Nanobody mutations at the helical surface of ENY2

The binder covers a largely helical surface of ENY2, a transcription and mRNA export factor, here from a flatworm. Exposed tryptophan, methionine and aliphatic side chains lie among many charged ones, and the binder, a nanobody, meets them with all three CDR loops and some framework.

Target sequence: MTAQREEVRRRLNDLLTRTGERDKIRAKVEESLKKSNWEEKMKVCCREYIKEKGVDNVSIDDIIMGVTTAARNAVSKEIKAETLQRLTLFMEKHNIDVE

Starting nanobody: QVQLVESGGGLVQPGGSLRLSCVDSRSSSNVISSNWYRQAPGKERELVAALIFGTRAVYADSVKGRFTISRDNAKNTVYLQMRDLKPEDTAVYYCNLLLPFLSDDDPWGQGTQVTVSS

Predicted structure:
Amino acid sequence: MTAQREEVRRRLNDLLTRTGERDKIRAKVEESLKKSNWEEKMKVCCREYIKEKGVDNVSIDDIIMGVTTAARNAVSKEIKAETLQRLTLFMEKHNIDVE
Amino acid sequence: QVQLVESGGGLVQPGGSLRLSCVDSRSSSNVISSNWYRQAPGKERELVAALIFGTRAVYADSVKGRFTISRDNAKNTVYLQMRDLKPEDTAVYYCNLLLPFLSDDDPWGQGTQVTVSS
Repeated sequence: MTAQREEVRRRLNDLLTRTGERDKIRAKVEESLKKSNWEEKMKVCCREYIKEKGVDNVSIDDIIMGVTTAARNAVSKEIKAETLQRLTLFMEKHNIDVE
Repeated sequence: QVQLVESGGGLVQPGGSLRLSCVDSRSSSNVISSNWYRQAPGKERELVAALIFGTRAVYADSVKGRFTISRDNAKNTVYLQMRDLKPEDTAVYYCNLLLPFLSDDDPWGQGTQVTVSS
């Protein structure tokens, strides 16, 4: 099971890259985030997060992990659902099965 | 695909300076953080500097006051200005971008060697 899952992941990653689909998904997400003003909202949130934590009280690794988690959680459900749907259709087109 | 190319490394004496560059040929947008890591022989890769949303720089304690991270948006390039270099800064330096999606597949660059020797 683990070996089969890893092979599927490897094949999916190779296909996404070779076909250009990874770039298409990325471009679509970037366009949608721009429309939702996500970056400007996140600049404000991240400034407050860093101020609350204090840069002297936490490691750089902890700051990056917290900011990354917050930023990814702030991506709208609509954007996440559209991306997942596009990926699912891509996998079906290339006969990649994931349980 | 994000393709990152690091450059600017070299051999320098203690107290010297180098400026590393990381070019993003894909012109990525909505970057959460632009990061510089380093890995010395026999050590784990460590995060040394990050530029969060292109506006807030944060540093590891070991490099604070000596390293400065910055970005030139027109050139899609992230810089690491290193000053007062020490032998313990000897490592291969890598850049990396954190993106909103597909982060597990974010590519690492080839790295650029920095050697600080007396």

Numbering is sequential along each chain and follows no antibody scheme. Structures and outcomes alike are computed, not measured, with each effect on binding judged from a predicted interface. Every mutant is built on, and compared with, the current lead, the best design so far.

As far as predicted binding goes, Ile32Arg with Phe53Tyr is strongly detrimental. In the starting binder, CDR1 Ile32 rests on target Trp38, Thr68 and Ala71, and CDR2 Phe53 on Trp38, Glu39, Met42, Lys43 and Cys46. The mutant cannot be placed reliably. Added polarity may suit this greasy patch poorly, but neither mutation can be singled out.

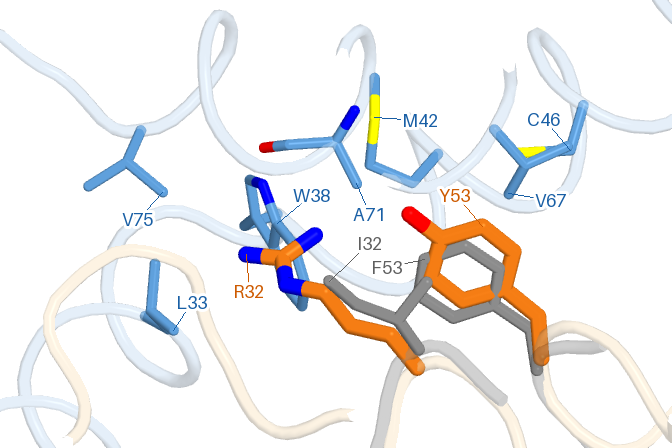
Phe53Tyr and Ile32Arg laid onto the earlier pose near target Trp38, Met42 and Ala71, with old side chains gray, new ones orange and target residues blue. Throughout, dashed lines are the polar contacts of just the one model drawn; the discussion ignores those that don't recur across predictions.

Following Asn30Ile in CDR1, the complex shows improved predicted binding. Isoleucine keeps asparagine's contacts with target Leu33 and Trp38 and adds Glu30 and Lys34. A hydrocarbon side chain probably suits the leucine and tryptophan better than an amide, which is costly to strip of water. This mutant becomes the current lead.

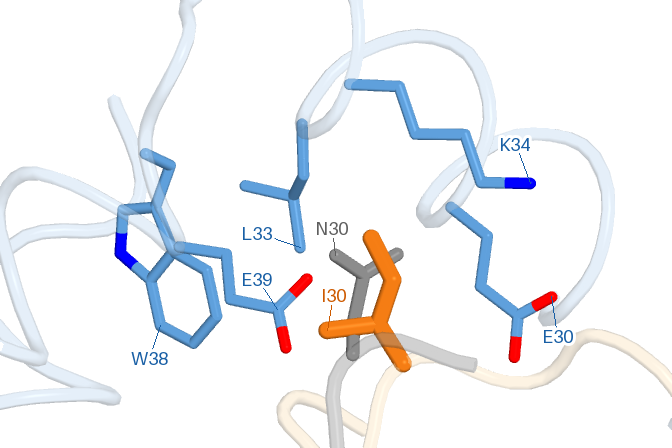
Asn30Ile beside target Glu30, Leu33, Lys34 and Trp38.

Phe53Lys, compared with the current lead, is predicted to reduce affinity sharply. The ring's packing from target Trp38 to Cys46 gives way to a complex with no dependable pose. Although target Glu39 is close, a charge probably fits badly against Trp38 and Met42, especially beside the positive Lys43.

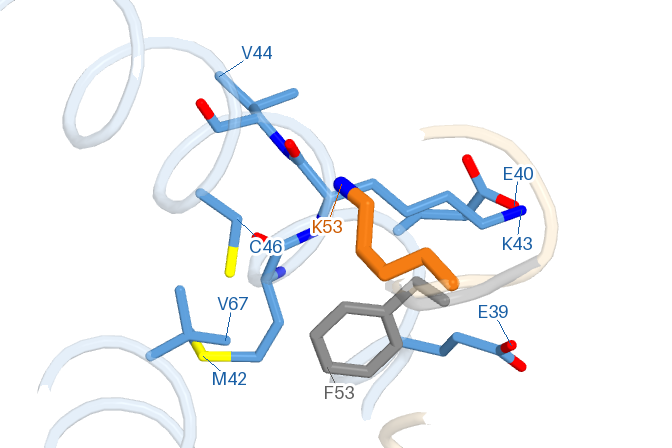
Phe53Lys laid onto the earlier pose near target Glu39, Met42, Lys43 and Cys46.

The Val58Leu and Leu102Ala mutant is computed to perform on par with the current lead. In CDR2, Leu58 extends from target Ile60 to Ile63. In CDR3, Ala102 gives up packing on target Ile25 and a backbone hydrogen bond to target Arg26, and only grazes Arg72. Gain and loss may cancel, and neither mutation is kept.

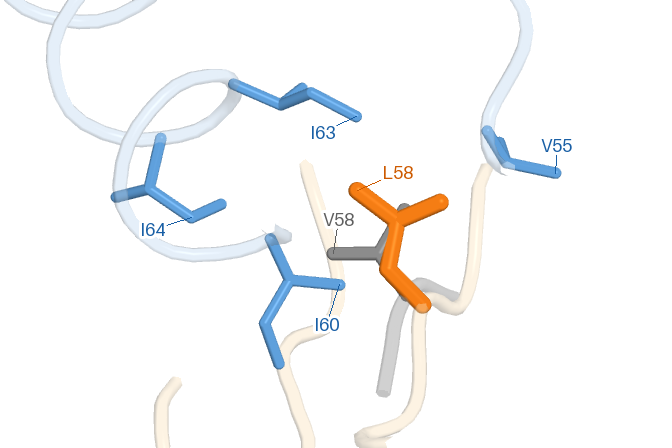
Val58Leu near target Ile60, Ile63 and Ile64.

Following Ser28Lys, Ser29Ile, Tyr59Phe and Phe101Leu, predicted binding is essentially unaltered. Binder positions 28 and 59 remain marginal, Ile29 gains packing on target Arg26 and Glu30, and Leu101 covers target Val29 and Thr83 as phenylalanine does. Position 101 seems able to manage without a ring, but the lead stays.

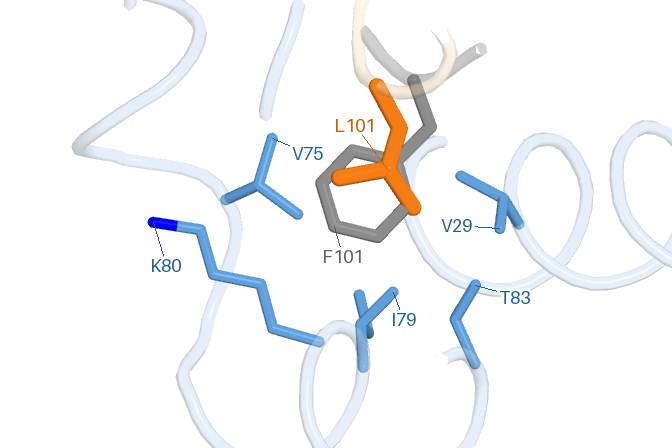
Phe101Leu near target Val29, Val75 and Thr83.

For modelled binding, Phe53Ile is detrimental. Isoleucine still touches target Glu39 and Lys43 but loses Trp38, Met42 and Cys46, and new contacts from binder Gly54 and Thr55 to target Arg47 do not compensate. Being hydrophobic is apparently not enough, as a side chain branched so near the backbone may lack the reach.

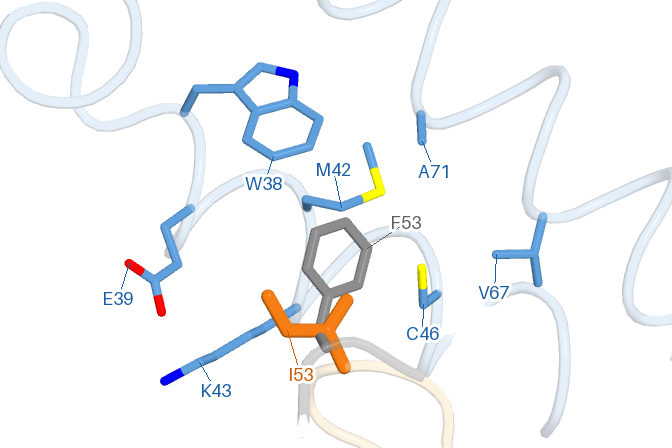
Phe53Ile near target Trp38, Glu39, Met42 and Lys43.

With Ser103Pro in CDR3, the complex shows about the same predicted binding. Serine's hydrogen bond to target Arg72 disappears and proline finds no lasting partner, while binder Asp106 forms a salt bridge with that arginine. One polar contact may replace another, and the lead is unchanged.

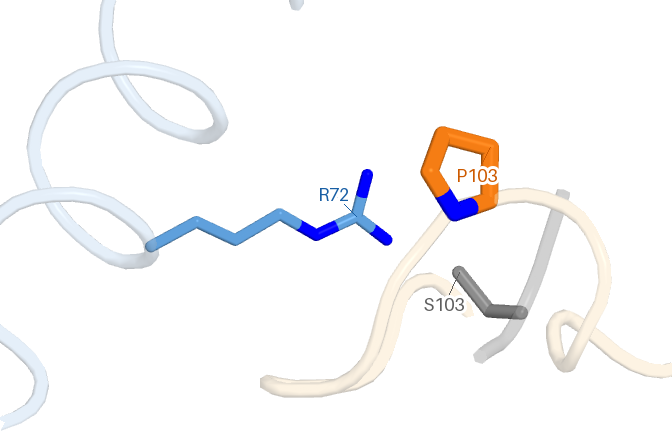
Ser103Pro near target Arg72, with the old binder laid onto the new pose.

Phe53Ile with Pro100Phe is predicted to reduce affinity greatly. Ile53 again misses target Trp38. In CDR3, Phe100 abandons proline's place on target Leu33 and Trp38 for Arg72, Val75 and Ile79, and binder Ile32 also leaves the tryptophan. The drop exceeds that of Phe53Ile alone, suggesting that uncovering Trp38 further adds to the cost.

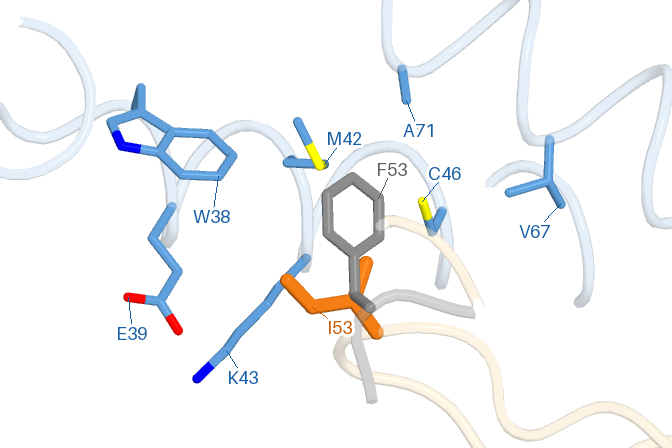
Phe53Ile near target Trp38, Met42, Lys43 and Cys46.

The mutant carrying Arg26Pro, Ile52Val, Leu99Val and Leu102Phe is computed to perform worse than the current lead. Binder Pro26 and Val99 both lose contact with target Arg26, and Val52 trades target Cys46 and Ile64 for Ile50. Phe102 lies on target Arg22 and Ile25. The shorter side chains may loosen the fit, though their effects cannot be separated.

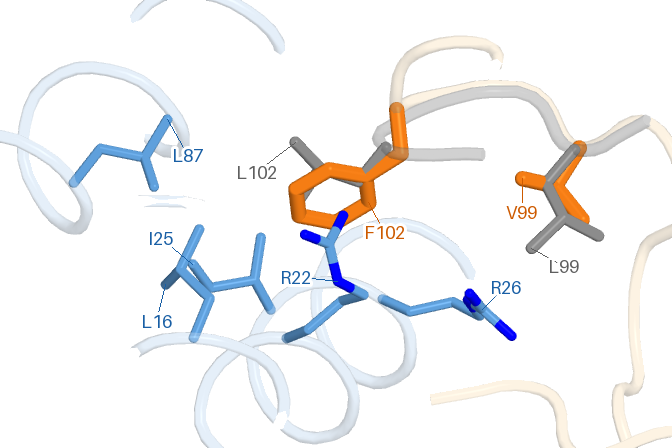
Leu102Phe and Leu99Val near target Arg22, Ile25 and Arg26.

Following Ile30Val and Pro100Val, predicted binding is reduced. Both valines touch target Trp38, but neither reaches Leu33 as the old residues do, and Val30 also loses Lys34. New backbone hydrogen bonds to target Glu30 and Arg72 apparently cannot replace that nonpolar packing.

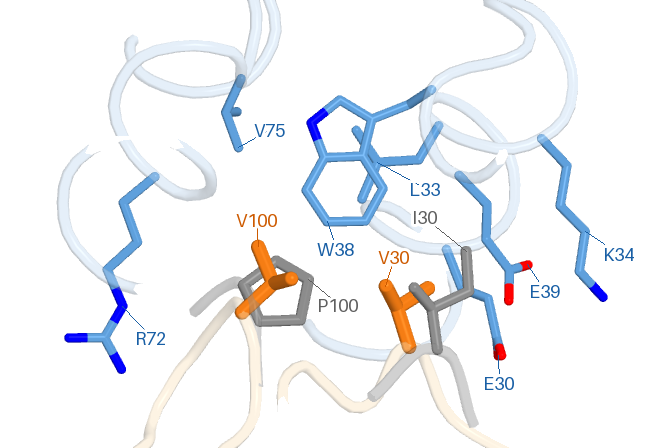
Ile30Val and Pro100Val near target Glu30, Leu33, Trp38 and Arg72.

As far as computed binding goes, Ser29Thr is neutral. Threonine hydrogen-bonds to target Glu30, which serine only brushes in this lead, while CDR3 loses hydrogen bonds to target Arg26 and Arg72. Exposed bonds compete with water and may be worth little here. Serine stays.

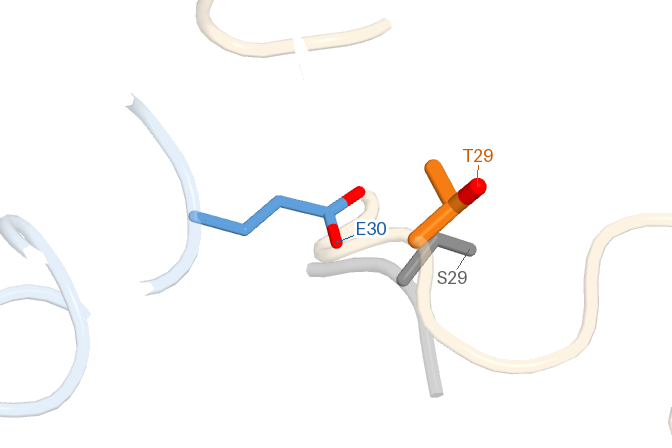
Ser29Thr beside target Glu30.

After Arg26Lys, Ser28Ile, Thr55Glu and Leu102Phe, the complex shows improved predicted binding. The binder's Arg26 lies near the like charge of target Arg26, whereas Lys26 pairs with target Asp23. Ile28, replacing a marginal serine, packs on target Arg26. Glu55 turns a glancing touch on target Lys43 into packing and forms a salt bridge with Arg47, while Phe102 shifts from target Ile25 to Thr83 and Leu87. Better charge matching plausibly helps, but no single mutation can take the credit. All four enter the current lead.

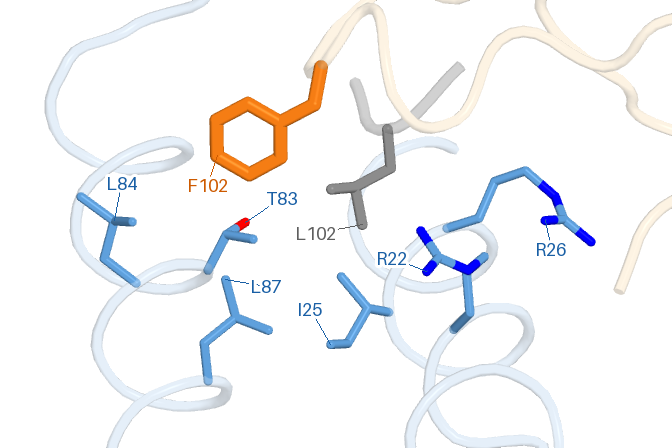
Leu102Phe near target Ile25, Thr83 and Leu87.

Asp105Tyr in CDR3 is predicted to preserve affinity. Tyrosine still lies against target Arg22 but cannot form aspartate's salt bridge, so that ion pair seems dispensable, or replaceable by ring packing. The mutation is not carried forward.

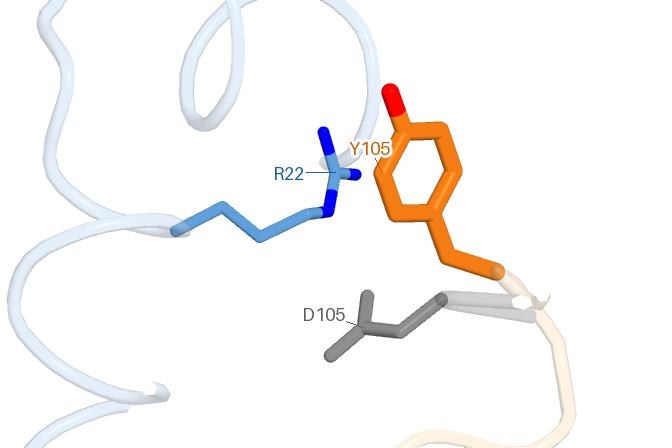
Asp105Tyr beside target Arg22.

The Phe53Tyr and Asp105Glu mutant is modelled to perform worse than the current lead. Tyr53 keeps the ring's contacts and adds a hydrogen bond to target Glu39, while Glu105 loses hold of target Arg22. Since Asp105Tyr gives up the same salt bridge harmlessly, the hydroxyl at 53 is a suspect, but the contacts do not settle the cause.

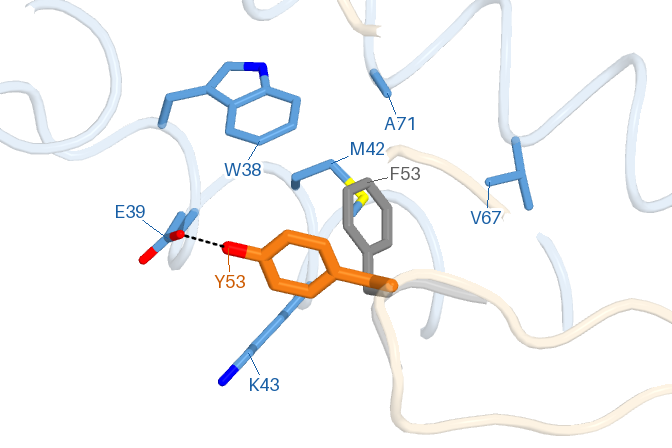
Phe53Tyr near target Trp38, Glu39, Met42 and Lys43.

Following Arg56Ile and Ser103Pro, predicted binding is enhanced. In CDR2, position 56 moves from target Ile50 to Cys46 and Arg47, and binder Glu55 gains a salt bridge with target Lys43. Pro103, replacing a serine that grazes target Arg72, packs on Arg22, Ile25 and Arg26 and makes a backbone hydrogen bond to Arg22. Removing a positive charge near Lys43 and Arg47 may help. Ser103Pro alone is neutral in an earlier lead, but its contacts differ here, so it may also contribute. Both join the current lead.

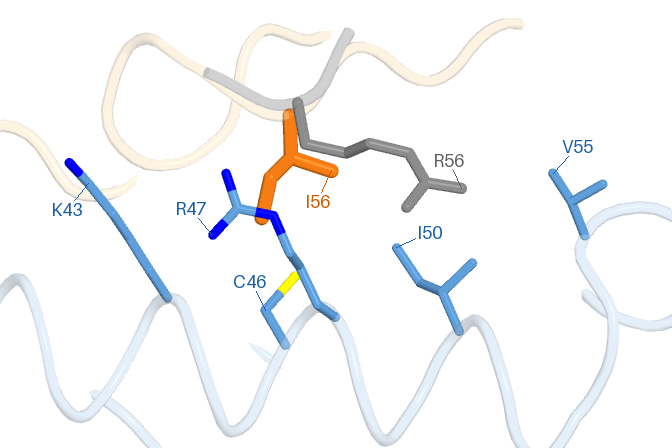
Arg56Ile near target Lys43, Cys46, Arg47 and Ile50.

For predicted binding, Phe53Leu is neutral. Leucine loses target Glu39 and Val67 but keeps Trp38, Met42 and Lys43. Unlike isoleucine, it branches farther out and still reaches the tryptophan, so nonpolar reach appears to matter more than aromaticity. The lead retains phenylalanine.

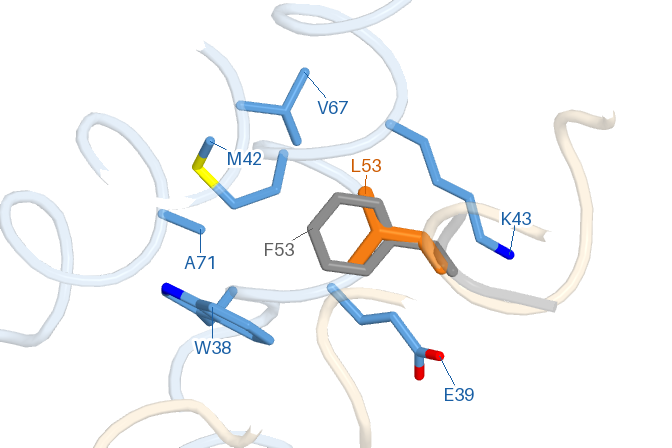
Phe53Leu near target Trp38, Met42, Lys43 and Val67.

With Ile30Phe, Phe101Glu, Pro103Asn and Asp104Phe, the complex shows impaired predicted binding. Phe30 keeps isoleucine's contacts and adds target Glu39, but CDR3 rearranges. Glu101 leaves target Val75, Lys80 and Thr83 for Arg26, Asn103 loses proline's packing, and Phe104 exchanges a salt bridge with target Arg26 for contacts including Leu16, Ile25 and Leu87. The polar replacements at 101 and 103 are plausible causes, though neither is isolated.

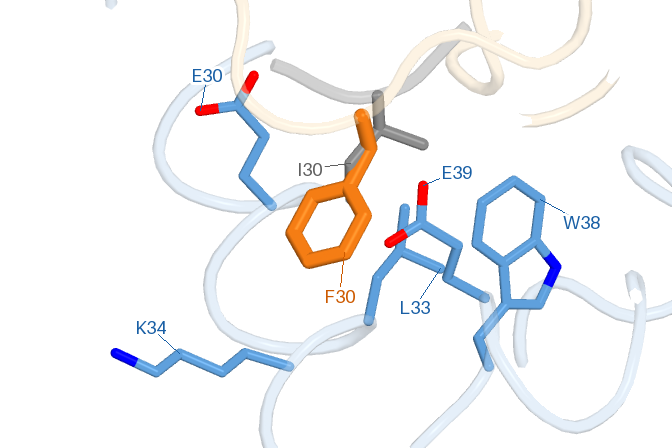
Ile30Phe near target Leu33, Lys34, Trp38 and Glu39.

The best design overall carries Arg26Lys, Ser28Ile, Asn30Ile, Thr55Glu, Arg56Ile, Leu102Phe and Ser103Pro. Its interface is modelled with confidence, and it is predicted to bind far better than the starting nanobody.

Final nanobody: QVQLVESGGGLVQPGGSLRLSCVDSKSISIVISSNWYRQAPGKERELVAALIFGEIAVYADSVKGRFTISRDNAKNTVYLQMRDLKPEDTAVYYCNLLLPFFPDDDPWGQGTQVTVSS

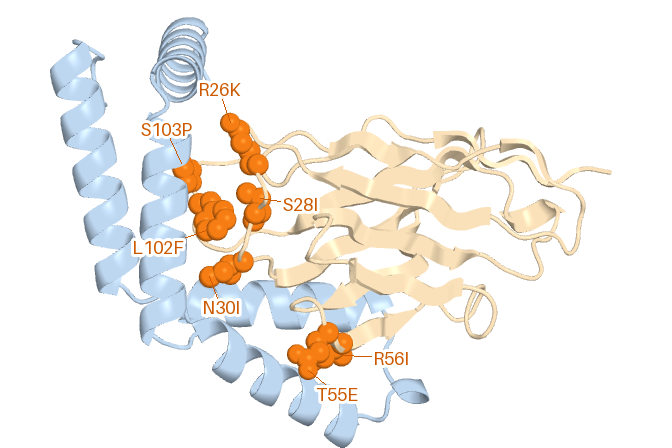
The whole final complex, with the target pale blue, the binder pale orange and side chains that differ from the start as orange spheres.

The predictions favor, above all, a nonpolar cover over target Leu33, Trp38 and Met42, supplied by binder Ile30, Ile32, Pro100 and phenylalanine or leucine at 53. Ile30 is the one gain traced to a single mutation. On either side, binder Leu47, Ala50, Ile52 and Val58 cover target Ile60 and Ile64, while a hydrophobic residue at 101 rests by target Thr83.

Around this core, the favored designs match the target's charges, with binder Lys26 at Asp23, Glu55 at Lys43 and Arg47, and CDR3 aspartates at Arg26 and Arg72. Binder Ile28, Ile56 and Pro103 pack along target arginines, although their support, like that for Lys26 and Glu55, comes from combined mutations. Binder positions 29 and 105 appear more tolerant.

The predictions argue against lysine or isoleucine at binder position 53 and, less certainly, against tyrosine there, a charge at 32 or 101, or replacing Pro100. They give little reason to trade packing on target Leu33 and Trp38 for an extra hydrogen bond.